Biochemist: The target is a bacterial 2Fe-2S iron-sulfur cluster binding domain-containing protein.

Target sequence: MSQEPLPEVWYTATLAADGLQVDAPSNQSLLLSLEMGGANWMSSCRNGTCRTCIGKLEQGSVRYAVEWPGLSSEEMDEGYVLPCVAHPCSHIVISPG

Starting antibody Fv, numbered sequentially along each chain: VH: DVQLQESGPGLVKPSQSLSLTCTVTGYSITSGYAWNWIRQFPGNKLEWMGYILNTGFTSYNPSLKSRISITRDTSKNQFFLQLNSVTTEDTATYYCAILGKEEHYWGQGTLVTVSA VL: DIVLTQSPTIMSVSPGEKVTLTCSASSSVSTSYFYWYQQKPGSSPKVWIYSTSNLASGVPARFSGSGSGTSYSLTISSMEAEDAASYFCLQSSGTRRTFGGGTKLELK

Predicted complex (target, then binder):
Amino acid sequence: MSQEPLPEVWYTATLAADGLQVDAPSNQSLLLSLEMGGANWMSSCRNGTCRTCIGKLEQGSVRYAVEWPGLSSEEMDEGYVLPCVAHPCSHIVISPG
Amino acid sequence: DVQLQESGPGLVKPSQSLSLTCTVTGYSITSGYAWNWIRQFPGNKLEWMGYILNTGFTSYNPSLKSRISITRDTSKNQFFLQLNSVTTEDTATYYCAILGKEEHYWGQGTLVTVSA
Amino acid sequence: DIVLTQSPTIMSVSPGEKVTLTCSASSSVSTSYFYWYQQKPGSSPKVWIYSTSNLASGVPARFSGSGSGTSYSLTISSMEAEDAASYFCLQSSGTRRTFGGGTKLELK
């Protein structure tokens, strides 16, 4: 029923480890934003199945482009994230998992 | 060139609060980096105390969590350490520092002695 | 929190000998955010090796670093007098940082 694309919003993702800030558009995967910004993030499958890209949101929120990201609902509630299939919904602060 | 300089009292009485200022020149504390407090005890052990990110997000060493506060004044380009309820075991050289991915910069350090 | 363990606390080495300093982590740490510091008396610690294996500016080529997971090392191919110092490891990949207890490297 919703046919409208979500508006693109430009957020900032900040690495908790060093304060590196990268542009993180809402319609781009968080992993691609991290890589394009030079964050040197670990990944393998890039499709949400292997959990190699796992990180932790210290601040902010994401939505997932896939129905079943490889995280439990409890893990998501604790702030764990899969950047390869996650999109930012706010400015975020993130650390590796 | 970025420079960090610690300042504050060198002598604090037990049960009082230790308050230090890090004055930063050559770089805005809101533009990047994590802004850390680190102390070095007699005997040379290093302890990370906590930081404030360029965004204002803070993280603290759990061993200090009930006693520590790190704040900033972005208009003065300064960040601050407050450590409450000090004992003689808090006697140390206190550093403010950037611990970036590749760029690590430390102040000169300031000795704080906790003594009656 | 991740505990970094350095042993021994003091190491005495003759000039020209190969030196290996080790740092063990209680759980896996990111190689991108693992560091070695050198500190001489009266001075602030200085980053010596960043991201496990990259030498900081001005560090002699006789130094190298390696490791992954829970096991990291700093190597000096041939000990020189100026290398006598305390060496600390650091991990900083999350919101918390942990220093190792340090190894004092002495010239025999």

Structural biologist: All structures and effects on binding here are computed predictions, with nothing measured in an assay.

Biochemist: For the first round, rate heavy-chain K101R: helps, hurts, or neutral?

Structural biologist: Neutral, by prediction. This CDR-H3 lysine rests against target D18. Arginine keeps that contact and adds a salt bridge to the aspartate. The charge pairing may simply not repay the cost of shedding water, and lysine stays.

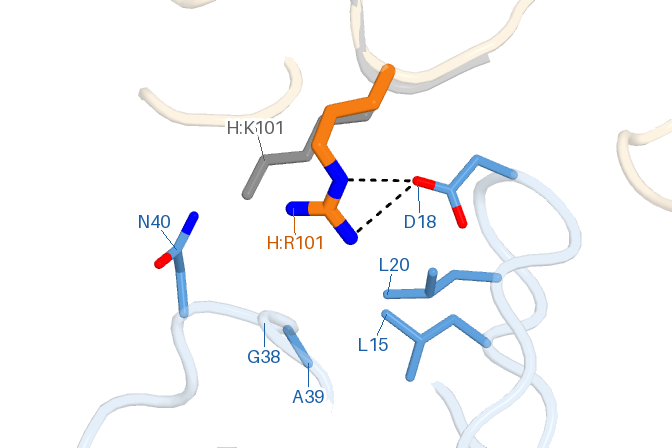
Heavy-chain K101R, with the old side chain in gray, the new one in orange, and target residues including D18, L20 and N40 in blue. Each close-up shows one of several predicted models, with close polar atoms joined by dashes; the description keeps to bonds found in a majority of the models.

Biochemist: Is this binder improved by heavy-chain L53I?

Structural biologist: It appears not; predicted binding worsens. The leucine, in CDR-H2, sits against target A16, whereas the isoleucine variant cannot be placed reliably on the target. Isoleucine is similarly hydrophobic but branches closer to the backbone, which suggests that shape matters here. Leucine is kept.

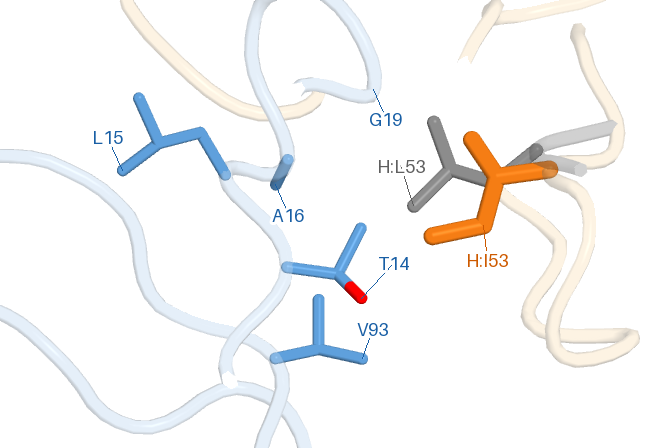
Heavy-chain L53I, with target T14, L15, A16, G19 and V93.

Biochemist: What's heavy-chain G100I likely to do to binding?

Structural biologist: Diminish it, the model predicts. This CDR-H3 glycine only grazes target D18, and with isoleucine no dependable bound arrangement emerges. The loop may lack room for a bulky side chain or need glycine's backbone freedom. The mutation is dropped.

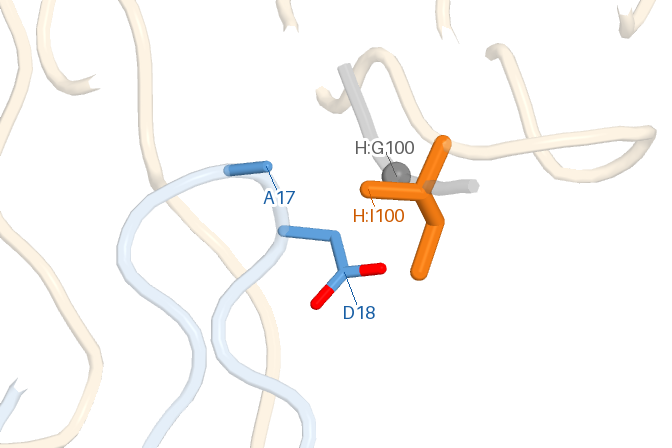
Heavy-chain G100I, with target A17 and D18.

Biochemist: How would you rate heavy-chain G32A: helpful, harmful, or neutral?

Structural biologist: Neutral in the model. Glycine and alanine at this CDR-H1 position both just brush target G19, so the added methyl finds little to do. Heavy-chain L53 loses its contact with target A16, though at no evident cost. The working design is still the starting one.

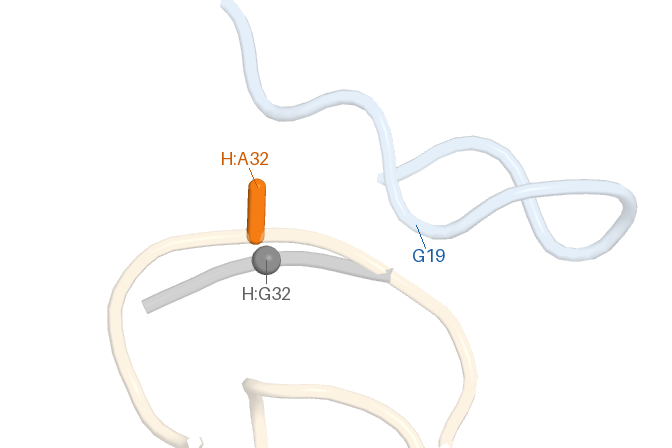
Heavy-chain G32A, with target G19.

Biochemist: Does heavy-chain L53S improve the binder?

Structural biologist: It appears not; computed binding worsens sharply. Leucine's packing against target A16 gives way to a complex too uncertain to describe. A small, polar serine presumably cannot supply the nonpolar surface that meets the alanine's methyl group, so leucine remains.

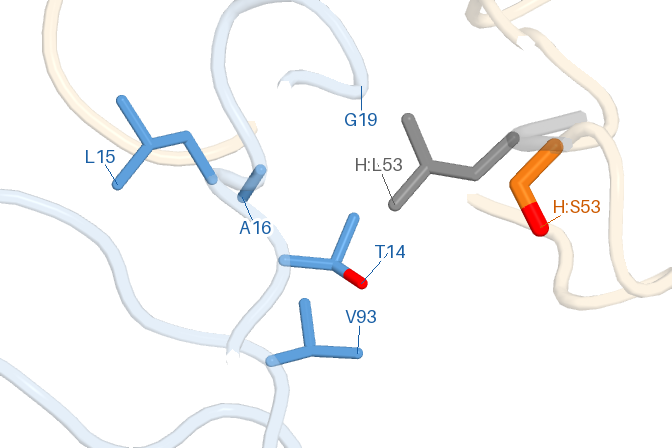
Heavy-chain L53S laid onto the earlier design's pose, with target T14, L15, A16, G19 and V93.

Biochemist: What is heavy-chain T55V likely to do?

Structural biologist: It is predicted to enhance binding. Both residues at this CDR-H2 position lie against T14, on a target strand. Valine has nearly threonine's shape, with a methyl in place of the hydroxyl, so I infer that a more nonpolar surface suits this contact. T55V joins the working design.

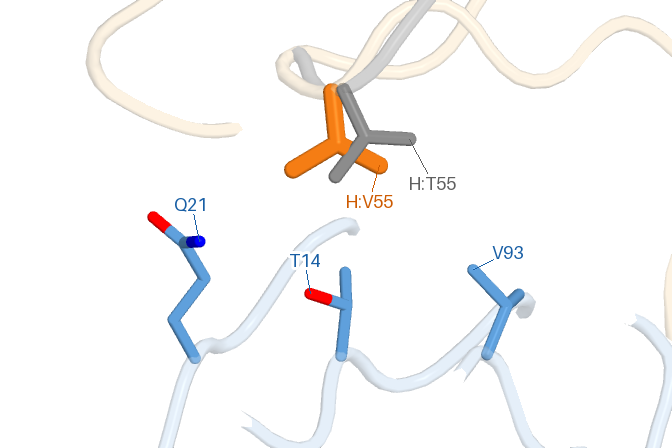
Heavy-chain T55V, with target T14, Q21 and V93.

Biochemist: On that background, does heavy-chain Y33F help, hurt, or make no difference?

Structural biologist: It makes no appreciable predicted difference. The CDR-H1 tyrosine skims target D18 and G19, and phenylalanine does the same. The hydroxyl seems to contribute little, but removing it brings no gain, and tyrosine stays.

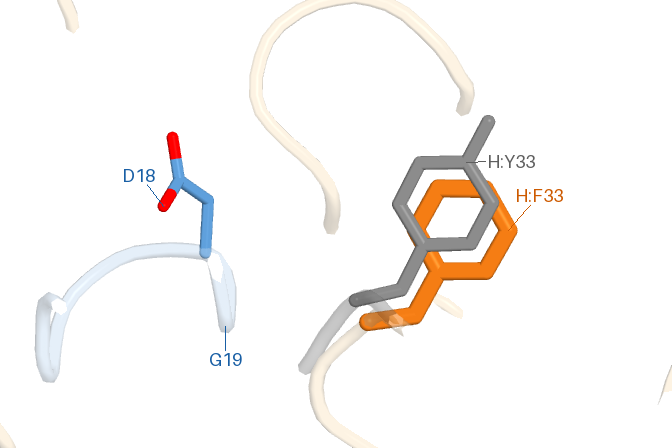
Heavy-chain Y33F, with target D18 and G19.

Biochemist: Is the binder improved by heavy-chain Y33I?

Structural biologist: It appears not; modelled binding is about the same. Isoleucine, like tyrosine, makes only glancing contact with target D18 and G19. Elsewhere, heavy-chain K101 picks up contact with target D18, while heavy-chain L53 and V55 lose their packing against target A16 and T14. Heavy-chain N54 also loses its hydrogen bond to the backbone of target G19. These shifts do not explain the even result, and the mutation is left out.

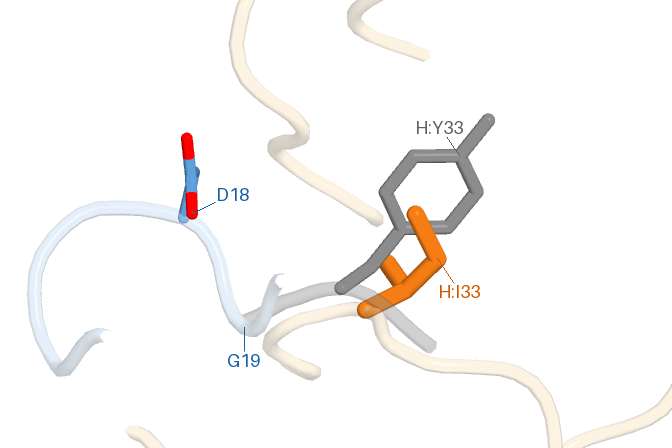
Heavy-chain Y33I, with target D18 and G19.

Biochemist: What should I expect heavy-chain L99H to do to binding?

Structural biologist: Enhance it greatly, according to the prediction. Leucine at this CDR-H3 position hardly reaches target A17, and histidine only lightly meets A17 and D18. Such faint contacts cannot account for so large a gain. Histidine's flat, polar ring might settle the loop into a more suitable shape, but that is conjecture. The working design now carries heavy-chain T55V/L99H.

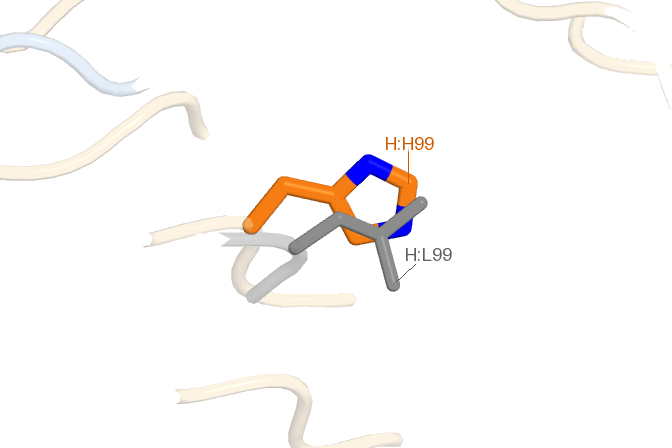
Heavy-chain L99H, with no target residue close enough to be drawn.

Biochemist: Rate heavy-chain F57G in this round: helps, hurts, or neutral?

Structural biologist: Hurts, in the model. This CDR-H2 phenylalanine lies across target strand residues E58, Q59 and V93, while glycine makes no consistent contact. An aromatic ring can cover both a valine and the carbon stems of polar side chains, and losing that cover probably explains the decline. Phenylalanine is retained.

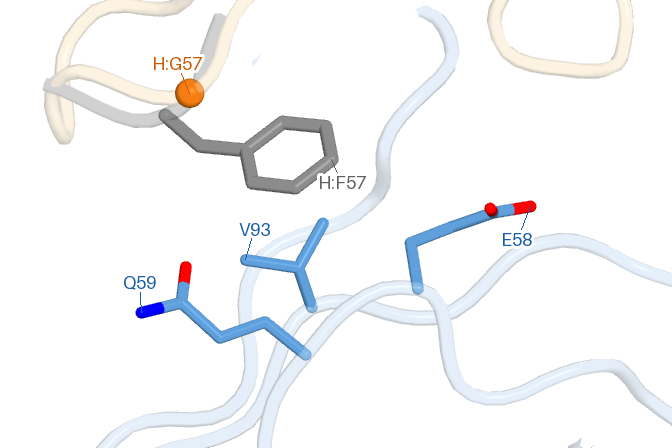
Heavy-chain F57G, with target E58, Q59 and V93.

Biochemist: Does light-chain T95V make this a better binder?

Structural biologist: It appears not; predicted binding hardly moves. Threonine and valine at this CDR-L3 position both lean on target E58. The same exchange helps at heavy-chain position 55, but beside a charged glutamate there may be little reward for removing a hydroxyl. Threonine stays.

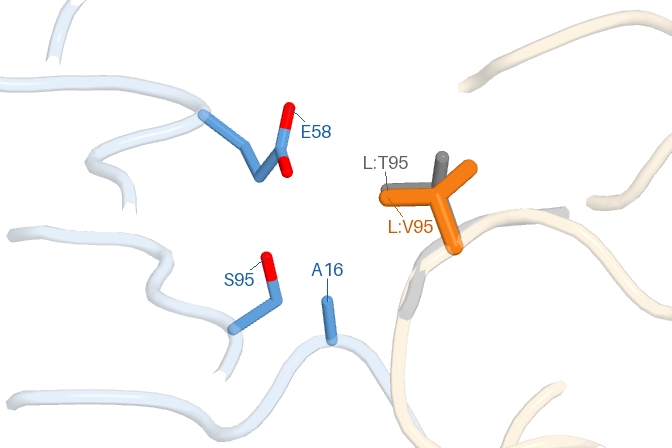
Light-chain T95V, with target A16, E58 and S95.

Biochemist: What's heavy-chain G32R likely to do to binding?

Structural biologist: Likely nothing, as computed. Glycine grazes target G19, and arginine extends that light touch to D18 and L20 without forming a salt bridge. Together with the alanine result, this suggests a tolerant position at the rim of the interface. The working design keeps glycine.

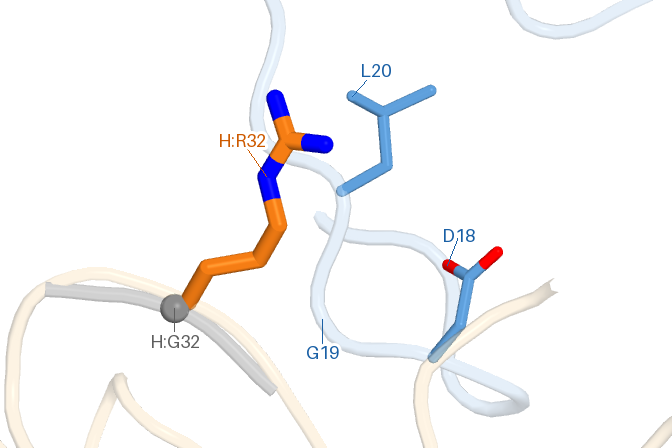
Heavy-chain G32R, with target D18, G19 and L20.

Biochemist: Is heavy-chain L53V helpful, harmful, or neutral?

Structural biologist: Predicted to be very harmful. Leucine nestles against target A16, but the valine variant has no trustworthy placement. Valine is shorter and, like isoleucine, branches next to the backbone. Since isoleucine, serine and valine all fare worse, the site seems to need leucine's particular reach and shape, and leucine stays.

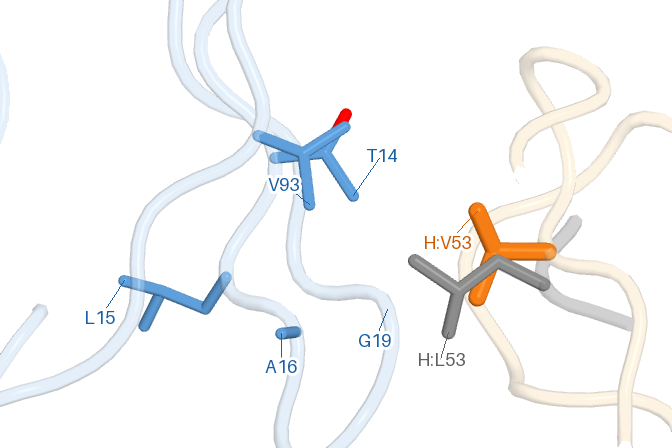
Heavy-chain L53V, with target T14, L15, A16, G19 and V93.

Biochemist: Is the design improved by light-chain G94R?

Structural biologist: It appears not; binding is expected to weaken. This CDR-L3 glycine lightly touches target A16, A17 and S95. Arginine presses more fully against S95 but no longer brushes the two alanines. Its bulk or charge may disturb how the loop sits, outweighing the firmer contact. The mutation is not carried forward.

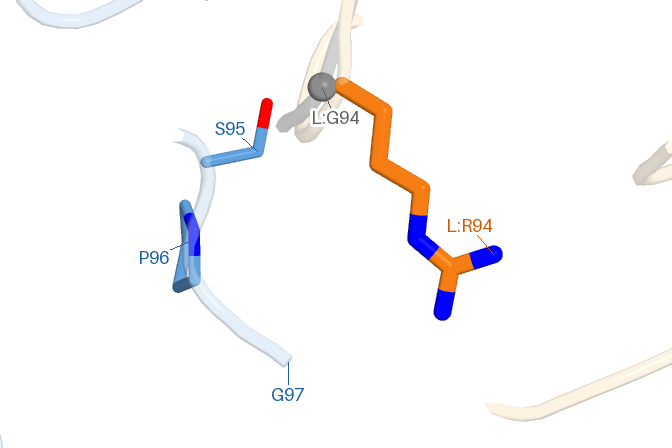
Light-chain G94R, with target S95, P96 and G97.

Biochemist: What is the likely effect of heavy-chain N54D?

Structural biologist: A large fall in predicted binding. This CDR-H2 asparagine sits against target G19 and hydrogen-bonds to its backbone, as well as to target Q21. Aspartate retains only a faint touch on Q21. Heavy-chain L53 and light-chain R97 also lose their packing against target A16 and A17, respectively, although heavy-chain K101 gains contact with target D18.

Asparagine's amide can donate hydrogen bonds, whereas a charged aspartate side chain can only accept them. That is a plausible cause, perhaps compounded by placing negative charge near the target's D18 loop. Asparagine is kept.

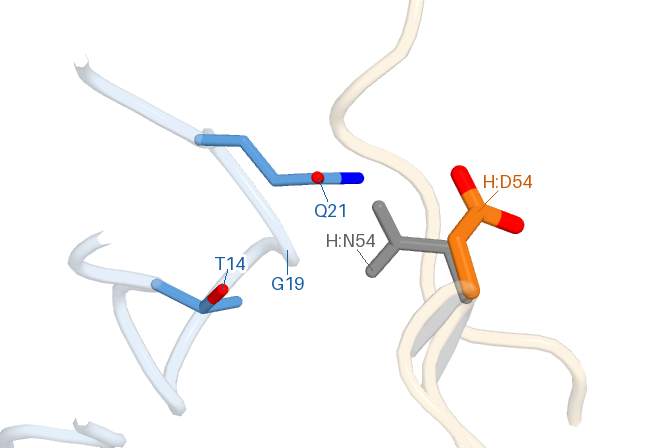
Heavy-chain N54D, with target T14, G19 and Q21.

Biochemist: Rate heavy-chain Y33L: helps, hurts, or neutral?

Structural biologist: Hurts badly, by prediction. In the current working design, this tyrosine's backbone hydrogen-bonds to the backbone of target D18. With leucine that bond is gone, leaving marginal contact with target D18 and G19. Packing is also lost between heavy-chain L53 and target A16, heavy-chain N54 and target G19, and light-chain R97 and target A17.

The ring may help position the backbone. The neutral phenylalanine and isoleucine results come from a design lacking both L99H and this bond, so the difference could reflect the background or leucine itself. Tyrosine stays.

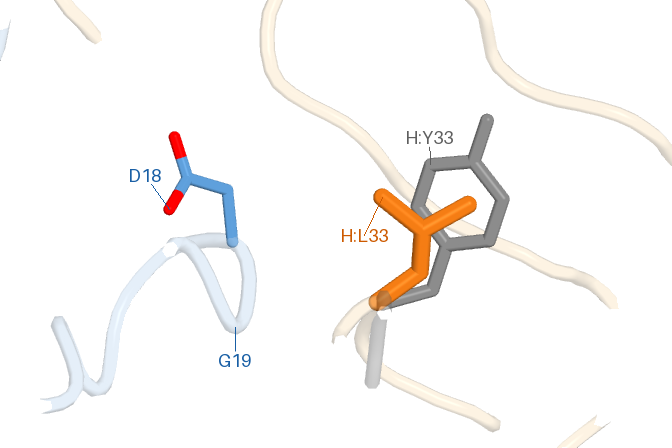
Heavy-chain Y33L, with target D18 and G19.

Biochemist: Which design comes out best overall?

Structural biologist: The one with heavy-chain T55V/L99H and an unchanged light chain. It is predicted to bind far better than the start, with moderate confidence in the modelled interface.

Its sequence is: VH: DVQLQESGPGLVKPSQSLSLTCTVTGYSITSGYAWNWIRQFPGNKLEWMGYILNVGFTSYNPSLKSRISITRDTSKNQFFLQLNSVTTEDTATYYCAIHGKEEHYWGQGTLVTVSA VL: DIVLTQSPTIMSVSPGEKVTLTCSASSSVSTSYFYWYQQKPGSSPKVWIYSTSNLASGVPARFSGSGSGTSYSLTISSMEAEDAASYFCLQSSGTRRTFGGGTKLELK

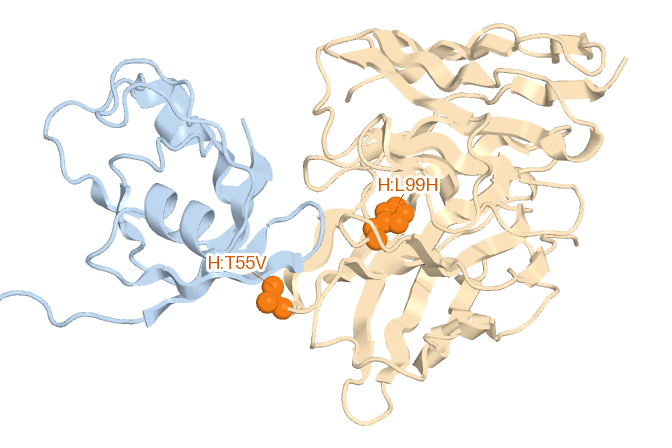
The whole final complex, with the target in pale blue, the binder in pale orange and the heavy-chain T55V/L99H side chains as orange spheres.

Biochemist: So what does this target want from a binder?

Structural biologist: The predictions favor hydrogen bonds to the backbone of target A16 through G19. Heavy-chain Y51 bonds to A16, light-chain R97 to A17, the backbone of heavy-chain Y33 to D18, and heavy-chain N54 to G19. Light-chain Y33 adds packing against target A17 and D18 and a hydrogen bond to D18. The roles of heavy-chain Y51 and those two light-chain residues rest on modelled contacts alone, since no round varies them.

Around those bonds, the predictions favor well-fitted nonpolar heavy-chain residues: leucine at 53 against target A16, valine at 55 against target T14 and Q21, and phenylalanine at 57 across target E58, Q59 and V93. They also favor a neutral amide at heavy-chain 54 and histidine at heavy-chain 99, though the histidine's benefit remains unexplained.

They argue against shortening or rebranching heavy-chain L53, making N54 acidic, removing the F57 ring, or putting leucine at heavy-chain 33 in this design. Glycine is preferred to the bulky replacements tried at heavy-chain 100 and light-chain 94. Arginine at heavy-chain 32 or 101 brings no predicted gain, even where it adds a salt bridge.